Changes to a nanobody against an ArsR family regulator

The target was a bacterial ArsR family transcriptional regulator.

Target sequence: MNTRNMILICKALSDTKRLEIVQILSDGEKCGCKILDKFNITQPTLSHHMKILVDCGLVNDRKEGKWHHYSLNKKVIREASSFIEALGK

Starting nanobody sequence: EVQLLESGGGEVQPGGSLRLSCAASGSTSDYLAESWYRQAPGKQREWVSTINLVGRTKYAESVKGRFTISRDNAKNTLYLQMSSLRAEDTAVYYCARYAFSEYNPSYTYEYWGQGTLVTVKP

Co-folded model of the target and the binder:
């Protein structure tokens, strides 16, 4: 993982809602409807946050008809974790 | 300032091919995704294709199977390979970058190139 990608991931996580969304996804794939219900936010607000999380690589978006199912990209999560761990050594 | 400059437009016969390029110059900015848009005379600008930070691509239904977006990171250049061109593909094509706001990552914006004209003859 390069420094630029790490900076973008950090910016994506520097928002309260986006961090909370990533935490909800930590235990498995969720539909967008479940995320909306959890946070009591509008669909445009959710779409904004998910676009950022998907575009930086933290979240995968699986379309099933009209439904969006979101999950964490575990490869990207592990790479970011390794980057931070290396800074501590 | 980052500047985006499109090139590779021109006239082509129906069924033909073109490759558009978008070169970025100036200071590197923190962008999440790059896109192609197009605007035909008298119409609103429409989205064509996007490639994000991890290399995932998306296409408008009207161009799927005919257009391919790609990026050469070494040259800092975005491409759009267009094939099986049709009259309705005639438009000015713009590249754009989707980026975090300089001061607050709660906000994002897009910035645009100048455009390159593609004309598919009838």
């Amino acid at each position: 993982m390069n420094t630029r990608n790490m900076i973008l991931i950090c910016k994506a996580l520097s928002d309260t809602k986006r961090l909370e969304i990533v935490q909800i996804l930590s235990d498995g794939e969720k539909c967008g409807c479940k995320i909306l219900d959890k946070f009591n936010i509008t669909q445009p607000t959710l779409s904004h946050h998910m676009k950022i999380l998907v575009d930086c690589g933290l979240v995968n978006d699986r379309k099933e008809g009209k439904w969006h199912h979101y999950s964490l990209n575990k490869k990207v999560i592990r790479e970011a974790s390794s980057f931070i761990e290396a800074l501590g050594k | 300032e980052v500047q985006l400059l499109e090139s590779g437009g021109g006239e082509v016969q129906p069924g033909g091919s073109l490759r558009l390029s978008c070169a970025a110059s100036g200071s590197t900015s923190d962008y999440l995704a790059e896109s192609w848009y197009r605007q035909a005379p008298g119409k609103q600008r429409e989205w064509v294709s996007t490639i994000n930070l991890v290399g995932r691509t998306k296409y408008a239904e009207s161009v799927k199977g005919r257009f391919t977006i790609s990026r050469d990171n070494a040259k800092n250049t975005l491409y759009l390979q267009m094939s099986s061109l049709r009259a309705e593909d005639t438009a000015v094509y713009y590249c754009a970058r989707y980026a975090f706001s300089e001061y607050n990552p709660s906000y994002t914006y897009e910035y645009w190139g100048q455009g390159t004209l593609v004309t598919v003859k009838p």

All structures and changes in binding described here were predicted by computation, and none was measured.

The first mutant, Y31I, was expected to leave affinity about the same. In the binder's CDR1, Tyr31 had rested against target Arg4 and made a backbone hydrogen bond to it. Isoleucine kept only the bond, while packing shifted elsewhere, so the ring appeared dispensable. The starting sequence remained the working design.

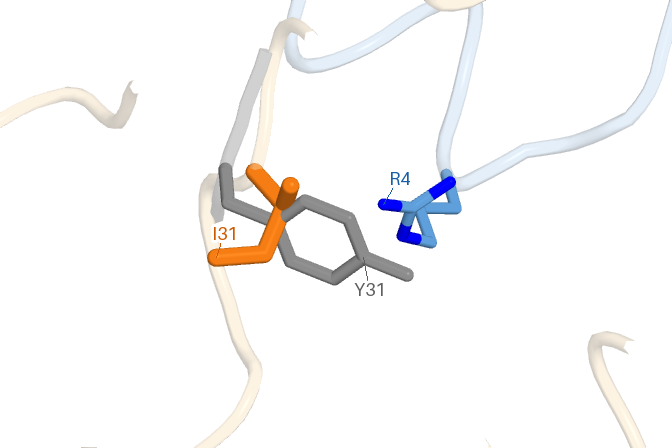
Y31I beside target Arg4, with the old side chain in gray, the new one in orange and the target residue in blue. In every panel, a dashed line is a polar contact in that particular model; only those that persist from model to model count as bonds in the text.

P105V, in CDR3, was computed to be neutral and was not kept. Like proline, valine lay against target Lys11 and made a backbone hydrogen bond to target Arg18. It also reached target Ser14, with no evident benefit.

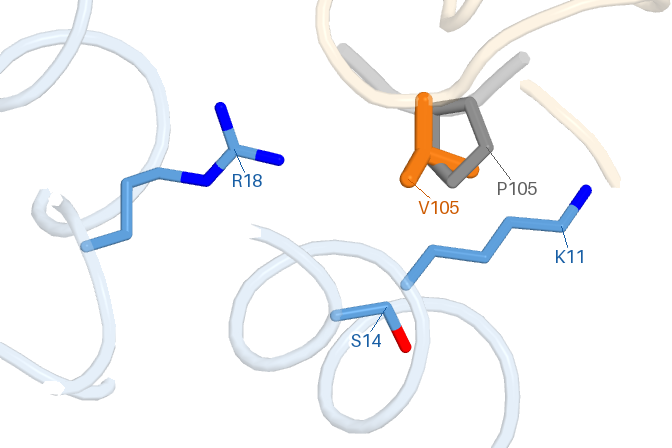
P105V with target Lys11, Ser14 and Arg18.

The calculation was equally indifferent to P105L, so proline stayed. Leucine preserved the contacts with target Lys11 and Arg18, suggesting that several nonpolar shapes could serve here.

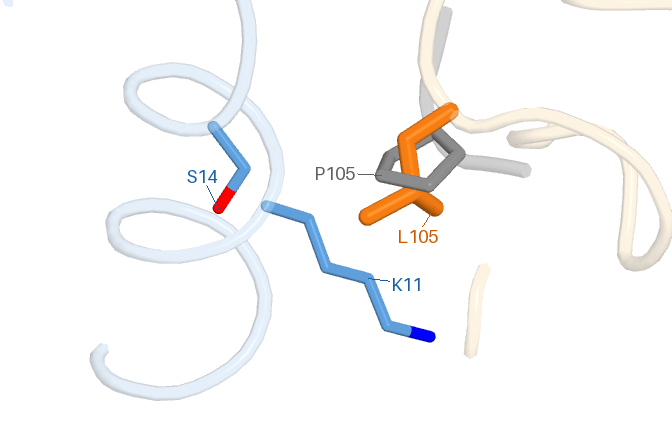
P105L with target Lys11 and Ser14.

Y98R was expected to enhance affinity and became the working design. In CDR3, Tyr98 had leaned on target Lys51 and Ile52. Arginine gave up Ile52, stayed against Lys51 and formed a salt bridge with Asp55 on the same target helix. That pairing probably outweighed the repulsion from the nearby lysine. Elsewhere, binder Lys58 gained a salt bridge with target Asp61 and binder Val54 met target Val76, while binder Leu32 lost touch with target Ile52.

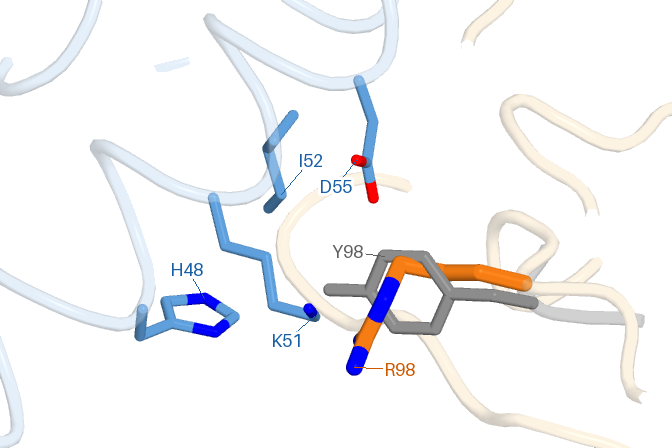
Y98R with target His48, Lys51, Ile52 and Asp55.

L32N was strongly disfavored by the calculation and was dropped. Leu32, in CDR1, had been seated against target Leu8, Asp55 and Cys56, whereas the mutant could not be placed reliably on the target. A polar amide was presumably a poor substitute for leucine on this partly hydrophobic patch.

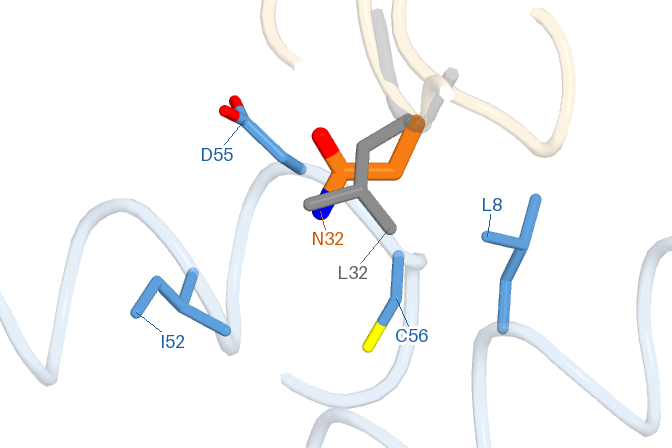
L32N with target Leu8, Ile52, Asp55 and Cys56.

With D30N+Y31I+R56Q+Y107G, the modelled interface improved, and all four changes were carried forward. Binder Asp30 had by now only grazed target Leu8 and Lys11, and asparagine grazed just Leu8. Binder Ile31 and Gln56 kept the hydrogen bonds to target Arg4 and Asn60, respectively, but not their predecessors' packing. CDR3 position 107 had no lasting contact before or after. Binder Thr28 gained a backbone hydrogen bond to target Arg4, while binder Pro105 lost its bond to target Arg18 and binder Leu32 drew away from target Leu8 and Asp55. These contacts did not readily explain the gain, and no single change could be credited.

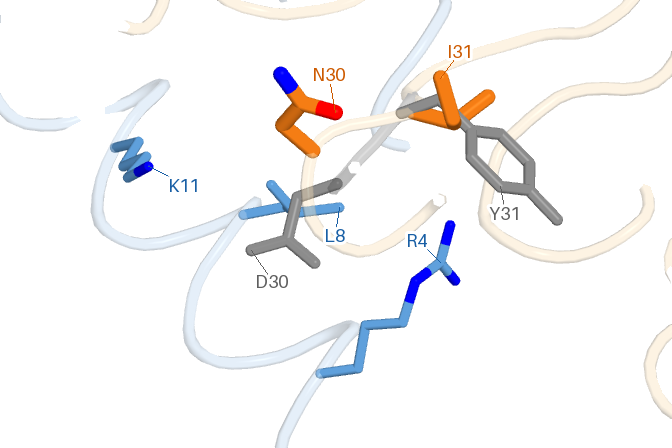
Y31I and D30N with target Arg4, Leu8 and Lys11.

N104D made no appreciable difference to predicted affinity and was set aside. Neither residue at this CDR3 position engaged the target consistently, so the new charge apparently had no partner.

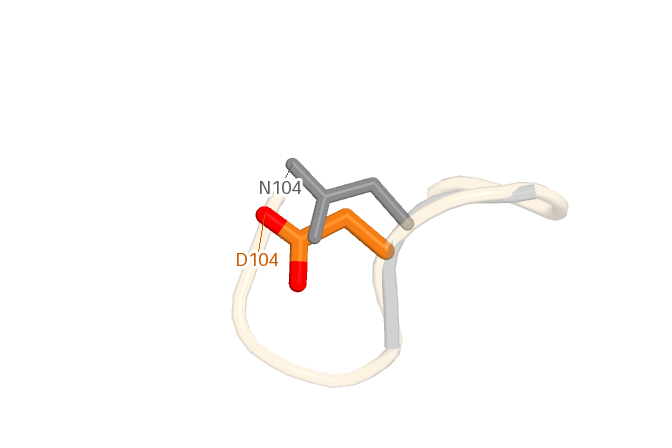
N104D, with no target residue near enough to draw.

The reversal N30D was neither favored nor disfavored, and the working design kept Asn30. Aspartate replaced a glancing contact with target Leu8 by a salt bridge to target Lys11, and binder Ser106 settled against target His48. The salt bridge may have done little more than repay the cost of taking its charges out of water.

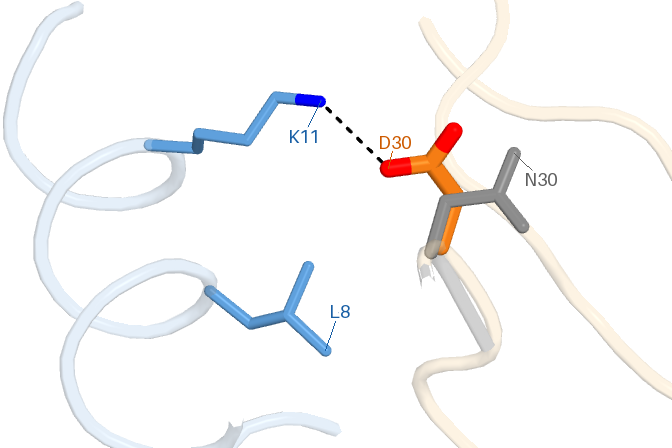
N30D with target Leu8 and Lys11.

S29D+I31D+L53D+R98T was expected to be a much weaker binder and was discarded. No dependable model of the complex emerged. Previously, binder Ser29 had brushed target Arg4 and Leu8, and binder Ile31 had made a backbone hydrogen bond to that arginine. Leu53, in CDR2, had nestled against target Asn5, Leu8 and Cys56, with its backbone bonded to that of target Asp55. Putting a charge there, or removing the salt bridge of binder Arg98, could plausibly have done the damage, but the effects could not be separated.

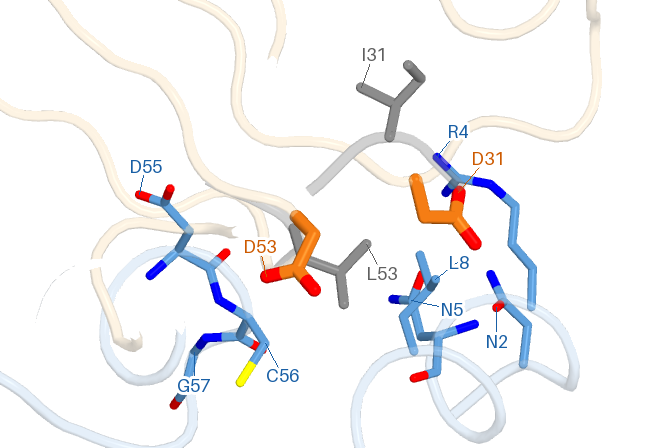
L53D and I31D laid onto the earlier design's pose, near target Arg4, Asn5, Leu8, Asp55 and Cys56.

The modelled interface deteriorated sharply with F100N, which was not retained. The ring of Phe100, in CDR3, had spanned target Leu8, Lys11, Ala12 and Ile52, whereas asparagine only skimmed the first two. Binder Leu32 also traded target Cys56 for Leu8. A new hydrogen bond from binder Ser106 to target Asp15 did not compensate, probably because so much hydrophobic surface was left uncovered.

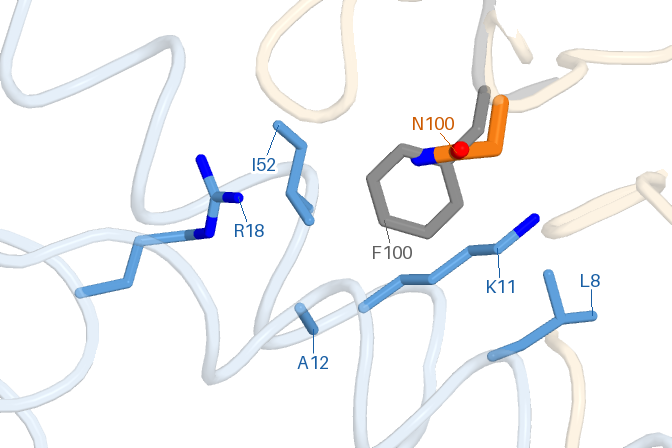
F100N with target Leu8, Lys11, Ala12, Arg18 and Ile52.

N52H was computed to be highly unfavorable, so Asn52 stayed in CDR2. Asparagine had hydrogen-bonded to the backbone of target Val54 while touching target Asp55. Histidine kept only the latter contact, and binder Leu32 and Val54 parted from target Cys56 and Gly57, respectively. The bulkier ring likely could not reproduce the amide's bonding geometry and unsettled its neighbors.

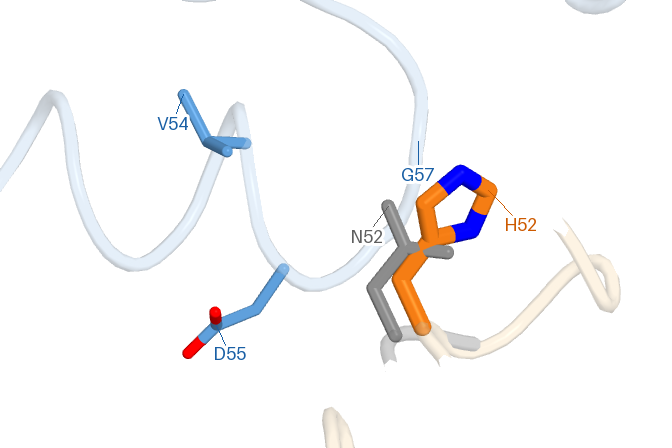
N52H with target Val54, Asp55 and Gly57.

L32I+A33K+F100Y+T108Y was expected to reduce affinity greatly and was not adopted. In the working design, binder Leu32 met target Cys56, binder Ala33 met target Asp55, and binder Phe100 and Thr108 shared target Ile52. The mutant had no trustworthy bound arrangement. Its larger or differently branched side chains may have crowded a snug surface, though no one change could be blamed.

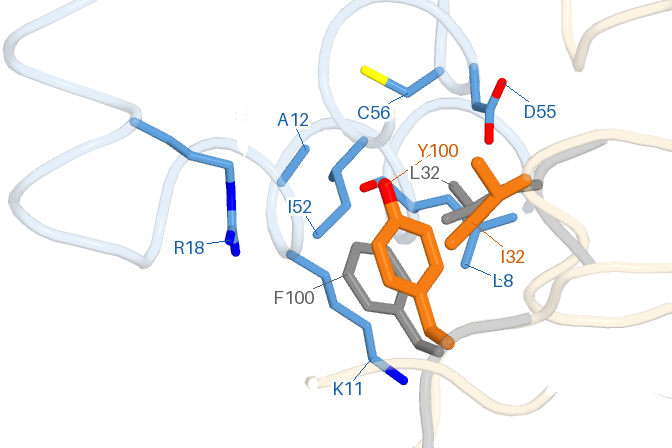
F100Y and L32I laid onto the earlier design's pose, near target Leu8, Lys11, Ala12, Ile52 and Cys56.

The calculation heavily disfavored L32K, and leucine was kept. It had been touching target Cys56, but with lysine the binder's position became uncertain. As with asparagine, the likely difficulty was burying a polar group, this time a charged one, at a site suited to hydrocarbon.

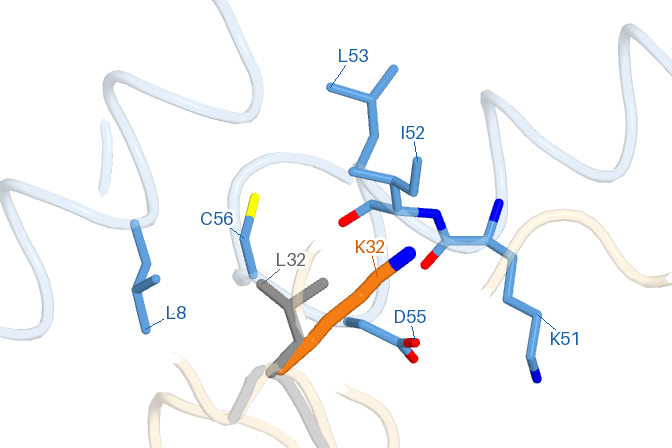
L32K laid onto the earlier design's pose, near target Leu8, Lys51, Ile52, Asp55 and Cys56.

I31D alone left expected affinity essentially unchanged and was not taken up. The backbone hydrogen bond to target Arg4 persisted, binder Asn30 gained a hydrogen bond to target Lys11, and binder Leu32 regained target Asp55. Tyrosine, isoleucine and aspartate had all supported the Arg4 bond, suggesting that position 31 acted mainly through its main chain.

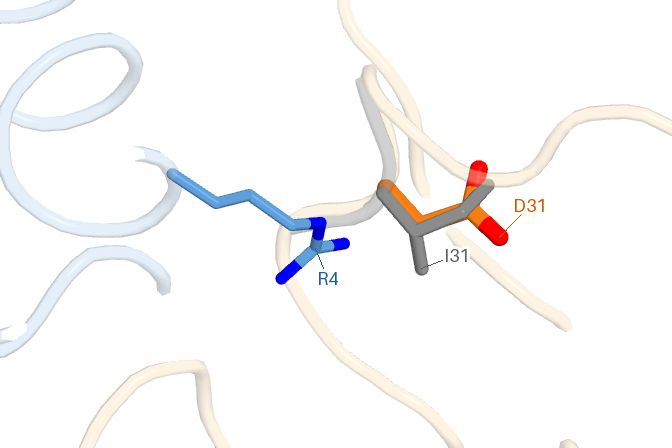
I31D beside target Arg4.

E34S was computed to be favorable and joined the working design. Neither glutamate nor serine at this CDR1 position held a stable contact with the target. Nearby, however, binder Ser29 gained a backbone hydrogen bond to target Arg4, binder Asn30 bonded to target Lys11, and binder Leu32 returned to target Leu8. The effect was probably indirect, with a small, neutral residue letting the loop sit better against the target helix.

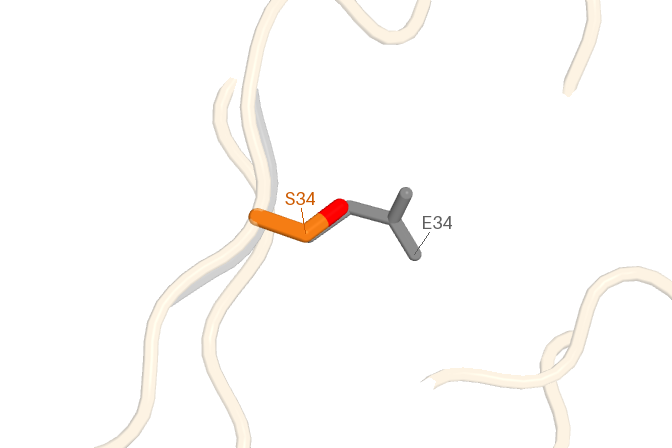
E34S, with no target residue within drawing range.

With S106G, the modelled interface was about as good as before, and serine was retained. Ser106, in CDR3, had made a backbone hydrogen bond to target His48, while glycine only brushed target Arg18, His48 and Ile52. That bond seemed to contribute little on balance.

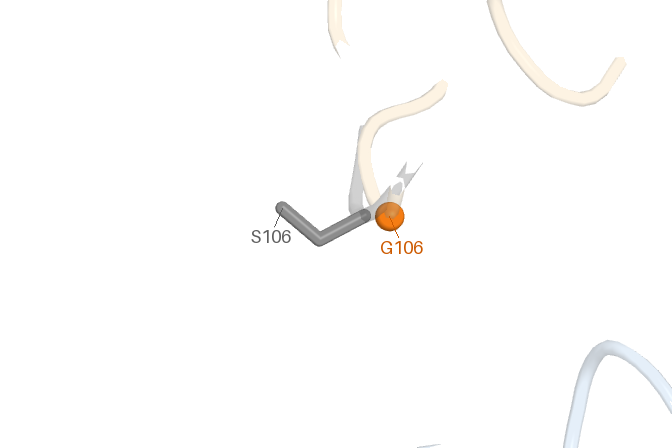
S106G, with no target residue close enough to be shown.

S29D+N30G+Q56R+F100L was expected to bind far more weakly, and the working design stood. Binder Asp29 kept the backbone bond to target Arg4, and binder Arg56 added packing to the hydrogen bond with target Asn60. Binder Gly30, however, lost the bond to target Lys11, and binder Leu100 reached target Lys11 and Ile52 but no longer Leu8 or Ala12. Hydrogen bonds from binder Pro105 and Ser106 to target Arg18 and Asp15, respectively, did not rescue the mutant. Harm from losing the ring would agree with F100N, but F100L was not tested alone.

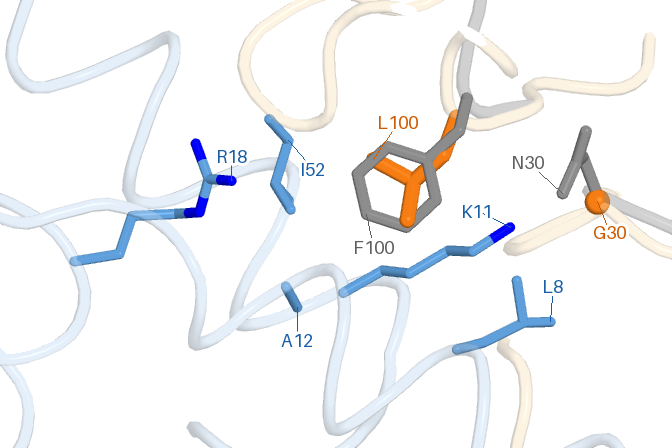
F100L and N30G with target Leu8, Lys11, Ala12, Arg18 and Ile52.

The best design overall carried D30N+Y31I+E34S+R56Q+Y98R+Y107G. It was expected to be a much stronger binder than the starting nanobody, and its interface was modelled with confidence.

Final sequence: EVQLLESGGGEVQPGGSLRLSCAASGSTSNILASSWYRQAPGKQREWVSTINLVGQTKYAESVKGRFTISRDNAKNTLYLQMSSLRAEDTAVYYCARRAFSEYNPSGTYEYWGQGTLVTVKP

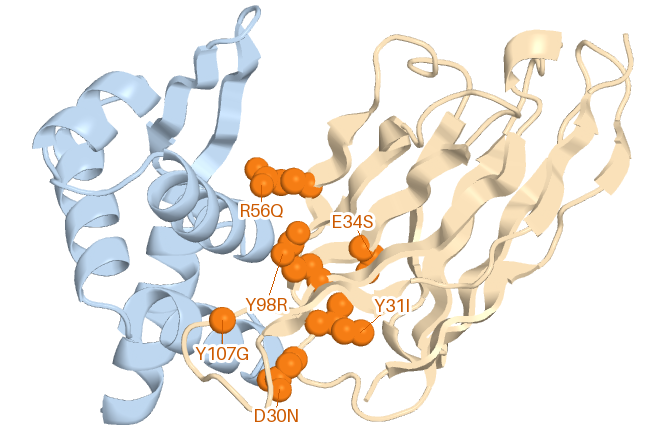
The whole final complex, with the target in pale blue, the binder in pale orange and side chains that differ from the start as orange spheres.

Against this target, the predictions favored a hydrophobic center, with binder Phe100 covering target Leu8, Ala12 and Ile52, and binder Leu32 and Leu53 against target Leu8 and Cys56. Around it, they favored a compact amide at binder position 52 to bond to the backbone of target Val54, arginine at 98 to pair with target Asp55, and serine over glutamate at 34. Binder positions 30, 31 and 104 to 106 tolerated the single changes tried, and extra contacts there brought no predicted gain. The calculations argued against polar or charged residues at binder position 32, a small polar residue at 100 and histidine at 52. Aspartate at 53 and added bulk at 33 and 108 also warranted caution, although they were disfavored only in combination with other changes.